# Tuning a helical minibinder against the arsenate reductase ArsC

A glycine lies between lysines on a helix of ArsC, an arsenate reductase from a Saprospiraceae bacterium, leaving a gap among the side chains. This patch and a nearby pair of tyrosines face a 68-residue minibinder built from two helices and a connecting loop. All structures and binding effects described here are computed, not measured.

Target sequence: MSKKILVVCLGNACRSQMAEGYLRYYTNGFVPVASAGIRPGELHPLTVEVMEEDGIDMSGHYSKGIDQVDRQEYDYVISVCDEAQTALPIFPKGTLLLHRHFPDPAGATGTRAEQLQEFRQVREQIKKYVLKFVGKELQDVPIQLA

Starting binder: GRRRRLSRRERRQLRQFLERLMEMRELLRRQEQNDEDDDYDADDDDYERVRRFYEEAIREVREILRQQ

Here is the predicted structure of the unmutated complex.
């Protein structure tokens, strides 16, 4: 049975959306993935832009609140900012809670090019985390296909 | 062991997954080189374990496809 993954940040506009995109892409859709926010906002246009630069289609993505997800559905809950970790609701006893803080790219100032560079830097950090997470935690995906 | 016959759609999805696995293996190789330069995360055992996973996953998916 495949593992189900929820990624949580504060706004569900940038970091958790990037992680959702990479998790879905690299598991080729075999692993259900969603993302949510403690205080949901809107999917950030620069998130979409930098993910599409790296070949990740974001066209189905939208921001939603953590109160809009079924907390019993997920085997992994990954908080990707410290604020989200401290504000997580209670999940069922068997849920695996993981945490890795990434900088908030939406705080970037300057020209559009400078803001894009901040989004790219955070994107690369999240991609690195996802590559390691898949190799460490999702080792049974090939077995499920047999 | 038993072999399950895959549908045409399942075989296509599995070939796509193989492409993703090979892509991830290459990206991990590049990340290991960058960490070596950045002194960011010097846990070489971590990279080796994850690399081994991708190598084994690639081999397993190829074998499943070969048997179809």
């Amino acid at each position: 049975m495949s593992k189900k993954i929820l990624v949580v940040c504060l706004g569900n506009a940038c970091r958790s959306q990037m992680a959702e995109g990479y998790l879905r892409y690299y598991t080729n859709g075999f692993v259900p993935v969603a993302s949510a926010g403690i205080r949901p906002g809107e999917l950030h246009p620069l998130t979409v832009e930098v993910m599409e630069e790296d070949g990740i289609d974001m066209s189905g993505h939208y921001s939603k609140g953590i109160d809009q997800v079924d907390r019993q559905e997920y085997d992994y809950v990954i908080s990707v900012c410290d604020e989200a970790q401290t504000a997580l609701p209670i999940f069922p006893k068997g849920t695996l809670l993981l945490h890795r803080h990434f900088p908030d790219p939406a705080g970037a100032t300057g020209t559009r090019a400078e803001q894009l560079q901040e989004f790219r830097q955070v994107r690369e950090q999240i991609k690195k985390y996802v590559l390691k997470f898949v190799g460490k935690e999702l080792q049974d995906v090939p077995i499920q296909l047999a | 062991g038993r072999r399950r016959r895959l549908s045409r759609r399942e075989r296509r999805q599995l070939r796509q997954f193989l492409e993703r696995l090979m892509e991830m293996r290459e990206l991990l190789r590049r990340q290991e080189q960058n960490d070596e330069d950045d002194d960011y995360d010097a846990d070489d055992d971590d990279y080796e374990r994850v690399r081994r996973f991708y190598e084994e996953a690639i081999r397993e998916v190829r074998e499943i496809l070969r048997q179809q």

Mutations are always in the binder. Each variant is built from and compared with the baseline, the best design up to that point.

1. The V50R variant is predicted to be a far weaker binder. Val50, on the binder's second helix, rests against target Lys132, Gly135 and Lys136, whereas the arginine variant yields no reliable complex. A long, positive side chain probably fits poorly between lysines.

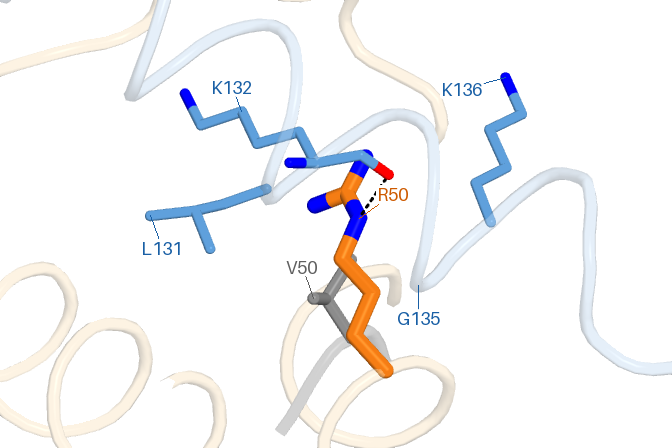
V50R beside Lys132, Gly135 and Lys136, with the old side chain gray, the new one orange and target residues blue. Each close-up shows one of several predicted models, with close polar atoms joined by dashes; the text follows the consensus of the predictions, so the two can differ.

2. R20F+Y47Q is predicted to be strongly affinity-reducing. On the first helix, Arg20 hydrogen-bonds to the backbone of target Tyr25 and touches Asn28; on the second, Tyr47 lies against target Lys132. The variant has no dependable placement. Phenylalanine cannot supply that hydrogen bond, but either mutation could be responsible.

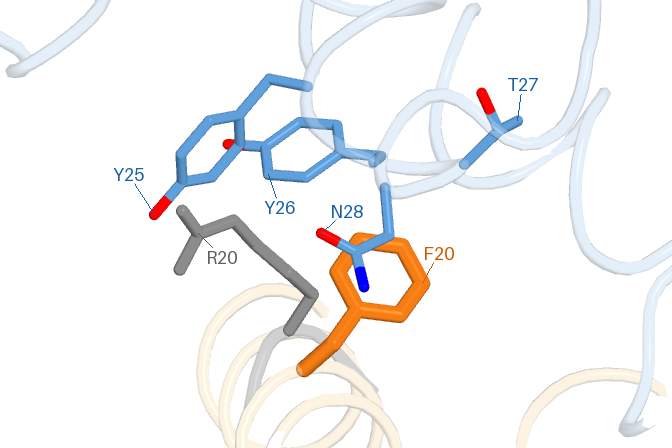
R20F with target Tyr25, Tyr26, Thr27 and Asn28.

3. With V50Y, the modelled complex is looser than the baseline's. Tyrosine keeps contact with target Lys132 and Lys136 but loses Gly135, and binder Asp46 loses its salt bridge to Lys136. The ring may be too large to settle over the glycine.

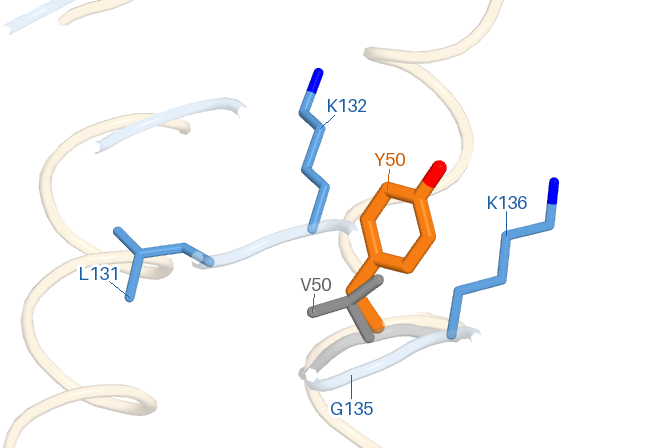
V50Y with target Lys132, Gly135 and Lys136.

4. The Q16H variant is expected to bind less avidly. Glutamine and histidine both merely graze target Asn28 from the first helix, but binder Arg20 loses its hydrogen bond to the Tyr25 backbone. The cost may therefore be indirect.

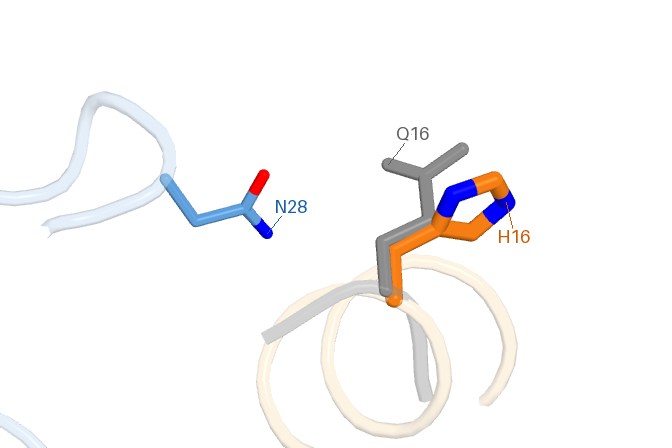
Q16H with target Asn28.

5. Carrying D35E+F53H, the binder is predicted to bind like the baseline, which is retained. Loop residue 35 loses its salt bridge to target Lys128. On the second helix, His53 gives up phenylalanine's contacts with target Val134 and Leu138 but hydrogen-bonds to the Gly135 backbone, while binder Met24 reaches Val134. Gains and losses may cancel.

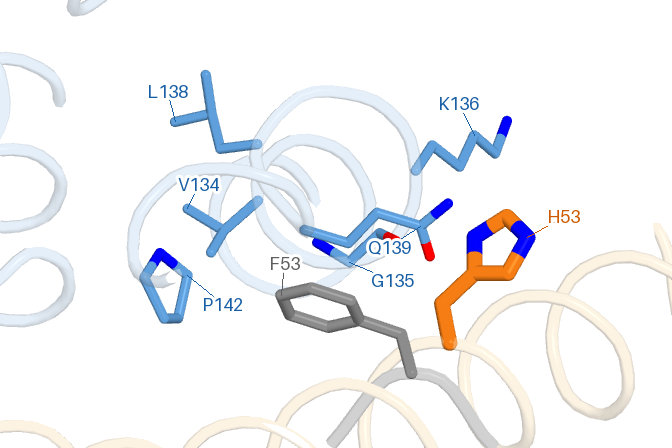
F53H with target Val134, Gly135, Leu138 and Gln139.

6. E23V+M24V is a large predicted setback. Glu23 hydrogen-bonds to target Tyr25 and leans on Tyr26, while Met24 spans Tyr26 and Leu131. With valines, no convincing complex emerges. Shorter reach and valine's modest helix propensity could both matter, and the mutations cannot be judged separately.

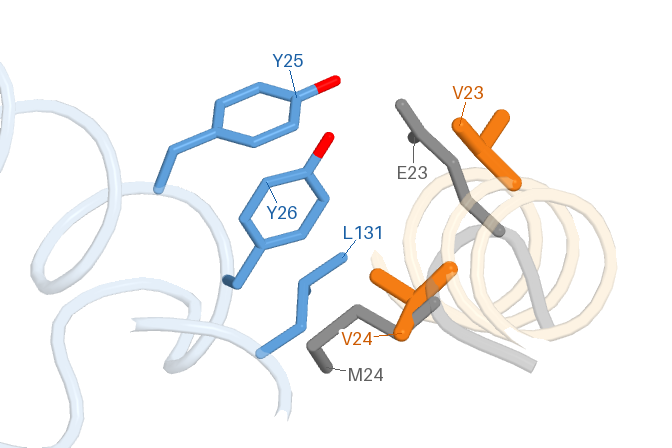
E23V+M24V with target Tyr25, Tyr26 and Leu131.

7. The L14E variant is predicted to be much the weaker binder. Leu14, on the first helix, meets target Leu145, but the glutamate variant finds no reliable binding position. A charge plausibly disrupts this nonpolar contact or the binder's own packing.

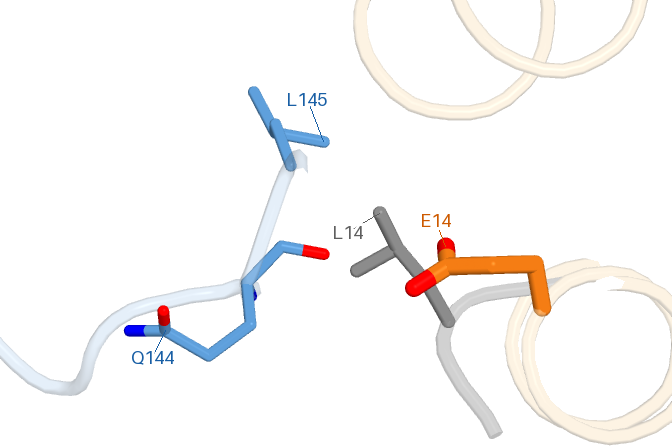
L14E with target Gln144 and Leu145.

8. R20K is computed to be affinity-enhancing and becomes the baseline. Lysine preserves the hydrogen bond to the target's Tyr25 backbone and the packing against Tyr25 and Asn28, and adds a hydrogen bond to Asn28. Its compact amino group seems to suit these acceptors better than arginine's broad tip.

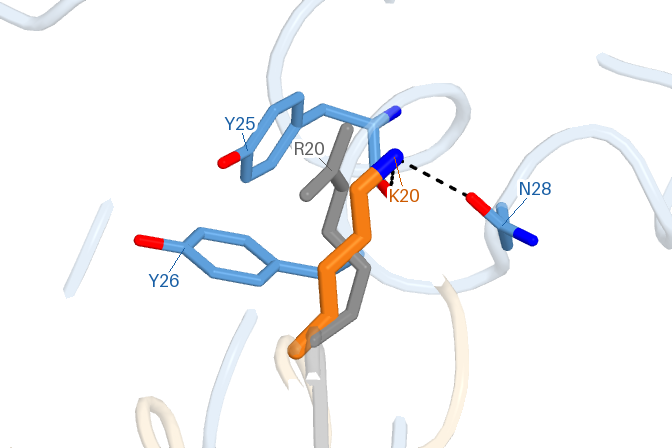
R20K with target Tyr25, Tyr26 and Asn28.

9. With Q31Y, the complex is predicted to be tighter, and the mutation is carried forward. Gln31, late in the first helix, touches only target Lys128. Tyrosine keeps that contact, covers Leu131 and hydrogen-bonds to Glu124. This broader footprint apparently outweighs binder Phe17 slipping off target Pro142.

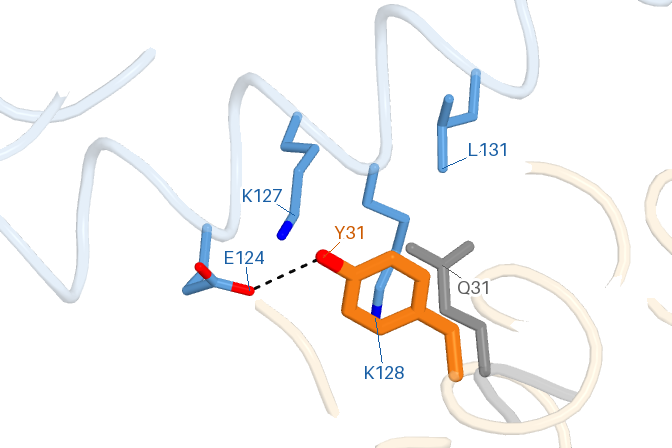
Q31Y with target Glu124, Lys128 and Leu131.

10. The F17Y variant is expected to bind about as well as the baseline and is not adopted. On the first helix, either ring lies against target Thr27, Asn28, Phe30 and Val141. Tyrosine also reaches Pro142, but its hydroxyl gains no hydrogen bond.

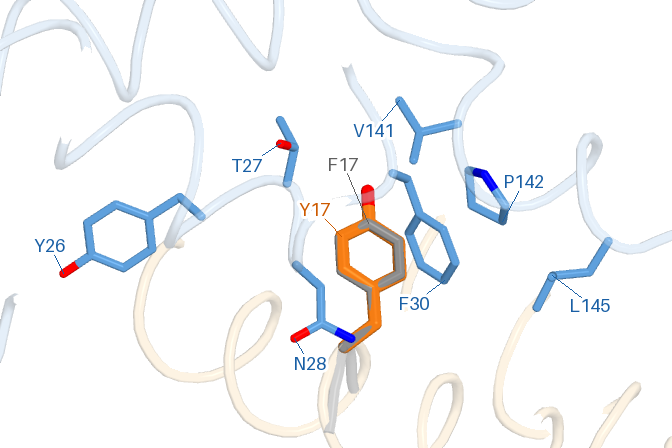
F17Y with target Thr27, Asn28, Phe30, Val141 and Pro142.

11. Carrying Q13R, the binder is predicted to match the baseline, so Gln13 stays. This first-helix position keeps its backbone hydrogen bond to target Asn28 and its contact with Phe30. Arginine adds a hydrogen bond to the Gly29 backbone, while binder Val50 loses touch with target Gly135.

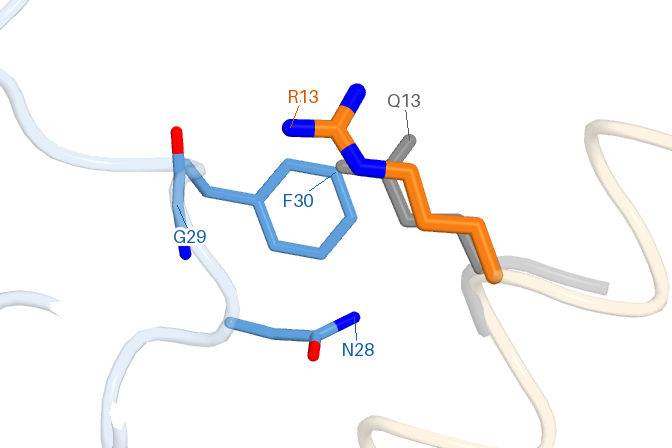
Q13R with target Asn28, Gly29 and Phe30.

12. F17V+F53I is a predicted setback. Val17 reaches only target Pro142, abandoning Thr27, Asn28, Phe30 and Val141, and Ile53 loses Val134. Binder Gln13 also loses its hydrogen bond to Asn28. New contacts from binder Tyr31 and Tyr54 apparently cannot offset the reduced aromatic coverage, though neither mutation is isolated.

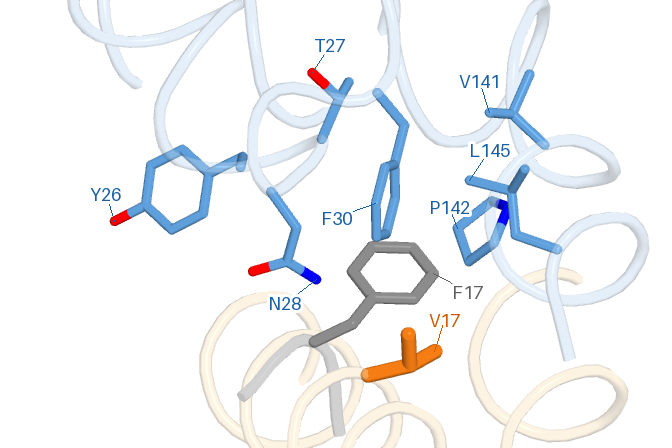
F17V with target Thr27, Asn28, Phe30, Val141 and Pro142.

13. The D41A variant is predicted to be neither stronger nor weaker and is set aside. Asp41, in the binder's loop, only brushes target Lys132, and alanine makes no lasting contact, so there seems little to lose.

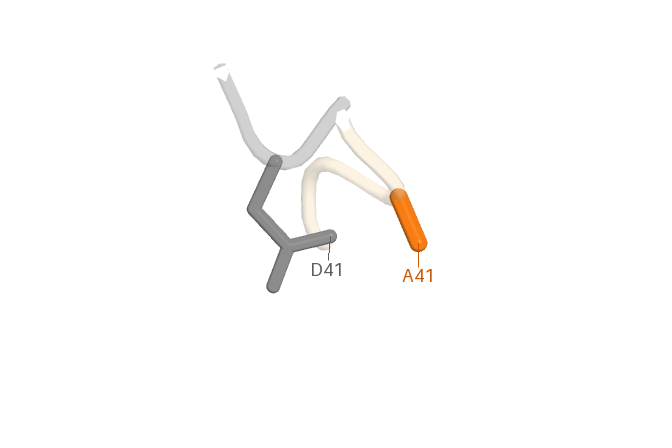
D41A, with no target residue close enough to be drawn.

14. K20F+R49Q is predicted to be strongly affinity-reducing, with no trustworthy complex. Lys20 hydrogen-bonds to target Tyr25 and Asn28, whereas Arg49, on the second helix, hardly reaches target Lys136. Since variant 2 also carries Phe20, loss of the donor is the likelier cause, although both variants contain another mutation.

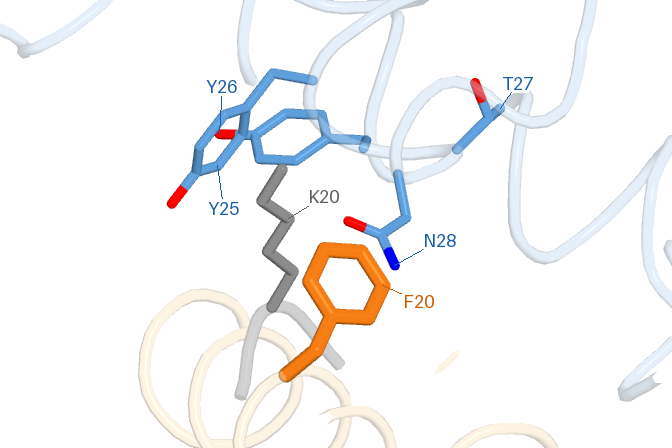
K20F with target Tyr25, Tyr26, Thr27 and Asn28.

15. With Q16S+M24Y, the modelled complex is much looser. Ser16, like glutamine, only skims target Asn28. Tyr24 keeps methionine's contacts and adds hydrogen bonds to the backbone of target Tyr25 and Tyr26, but binder Lys20 loses its bond to Tyr25 and Glu23 loses its hold on Tyr26. The ring may displace its neighbors, though Q16H also disturbs residue 20, so serine could share responsibility.

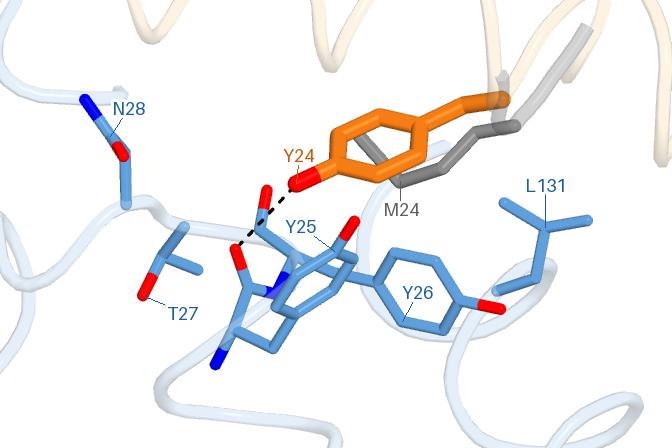
M24Y with target Tyr25, Tyr26 and Leu131.

16. The L28I+Y54F variant is predicted to bind more avidly and becomes the baseline. Ile28, on the first helix, touches target Leu131 as leucine does. Phe54, on the second, stays against target Val134 and Gly135 but lacks tyrosine's hydrogen bond to the Leu131 backbone. Binder Phe17 gains Pro142 and Met24 gains Val134, while Tyr31 loses Glu124 and Leu131. Better nonpolar packing may explain the gain, which belongs to the pair.

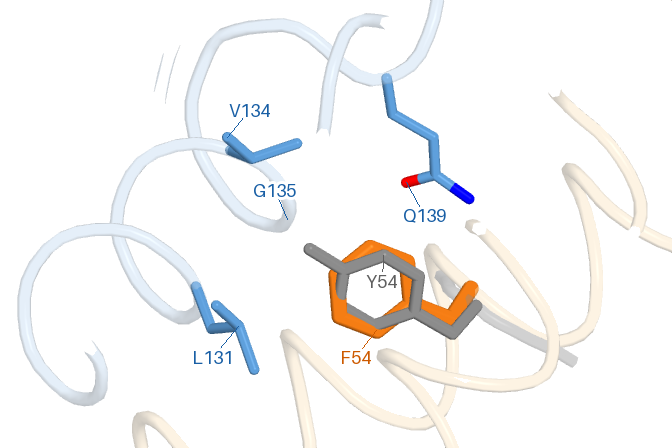
Y54F with target Leu131, Val134 and Gly135.

17. Carrying Q13R, the new baseline is expected to bind much as before, and Gln13 is kept. Arginine again adds a hydrogen bond to the target's Gly29 backbone, this time with no loss elsewhere. Competition from water may make that bond worth little.

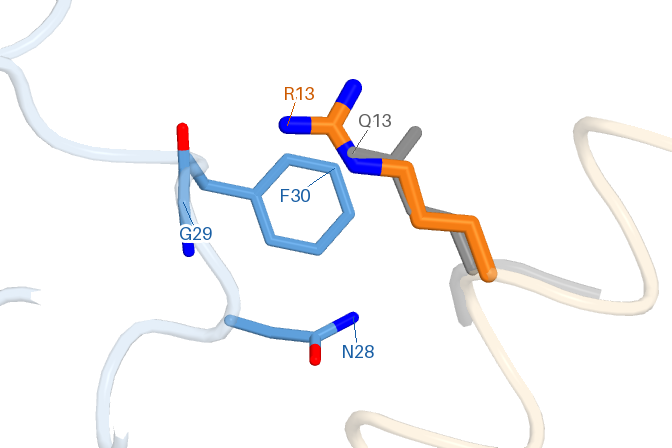
Q13R with target Asn28, Gly29 and Phe30.

18. F17Y is a predicted neutral change here and is not retained. The ring still covers target Thr27, Asn28 and Phe30, trading Pro142 for Val141, while binder Val50 loses target Lys136. The ring appears to matter more than its hydroxyl.

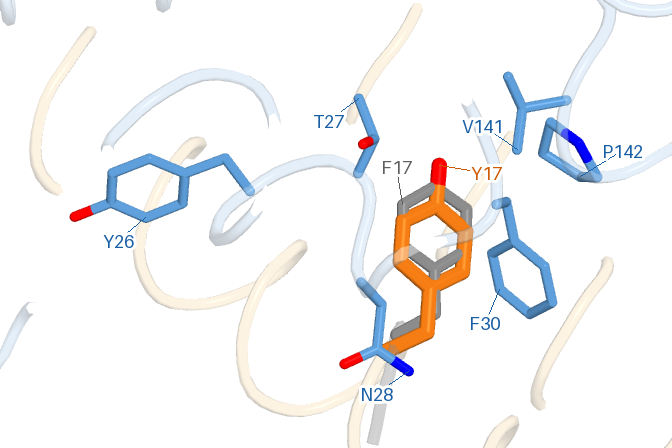
F17Y with target Thr27, Asn28, Phe30, Val141 and Pro142.

19. The F17Y+V50I variant is predicted to be no stronger or weaker, leaving the baseline unchanged. Tyr17 trades target Pro142 for Ile143. Ile50 keeps Gly135 and Lys136 and adds Lys132, and binder Tyr31 regains target Leu131. Unlike tyrosine, isoleucine seems compact enough to remain over the glycine.

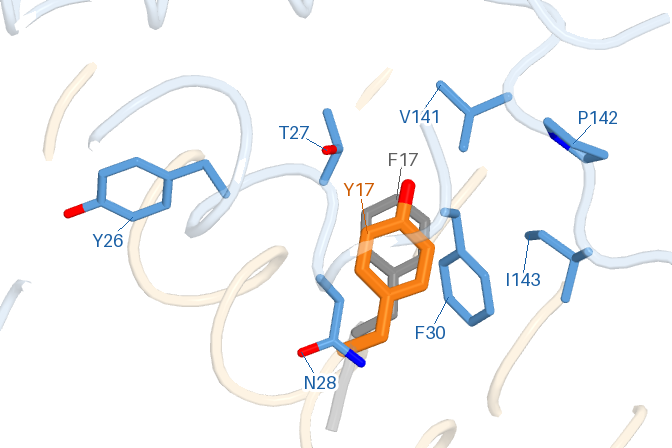
F17Y with target Thr27, Asn28, Phe30, Pro142 and Ile143.

The best design is variant 16, which carries R20K+L28I+Q31Y+Y54F and is predicted to bind far better than the starting binder, with a confidently modelled interface.

Final binder: GRRRRLSRRERRQLRQFLEKLMEMRELIRRYEQNDEDDDYDADDDDYERVRRFFEEAIREVREILRQQ

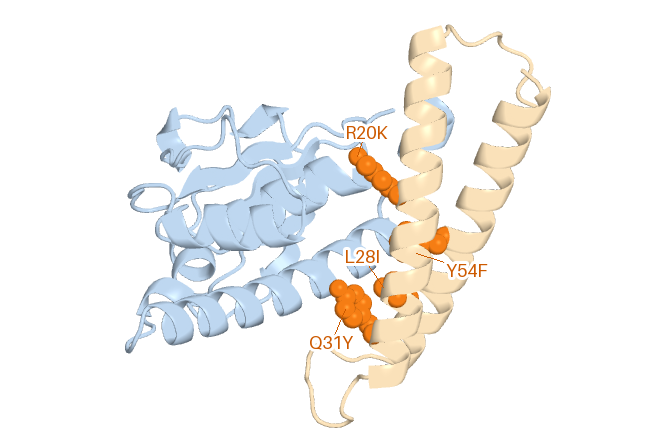
The final complex, with the target pale blue, the binder pale orange and side chains that differ from the start as orange spheres.

Against this target, the predictions favor a nonpolar center bordered by well-placed polar groups. Binder Met24, Leu27 and Ile28 gather around target Leu131, and Phe54 covers Val134 and Gly135. Position 50 suits a compact aliphatic residue, valine or isoleucine, over the glycine. Position 17 suits an aromatic ring against target Thr27, Asn28 and Phe30, and tyrosine is preferred to glutamine at position 31, beside target Lys128.

At the border, the predictions favor lysine at binder position 20, donating hydrogen bonds to target Tyr25 and Asn28, with Glu23 alongside at Tyr26. Binder Asp35 and Asp39 pair with target Lys128, Asp46 with Lys136 and Asp41 with Arg100, although variants lacking Asp35 or Asp41 come out about even with their baselines.

The predictions disfavor arginine or tyrosine at binder position 50, glutamate at 14 and histidine at 16. Paired mutations suggest, less firmly, avoiding phenylalanine at 20, tyrosine at 24, valines at 23 and 24, and the loss of both rings at 17 and 53. They favor preserving the packing and hydrogen bonds already in place over adding a bond at their expense.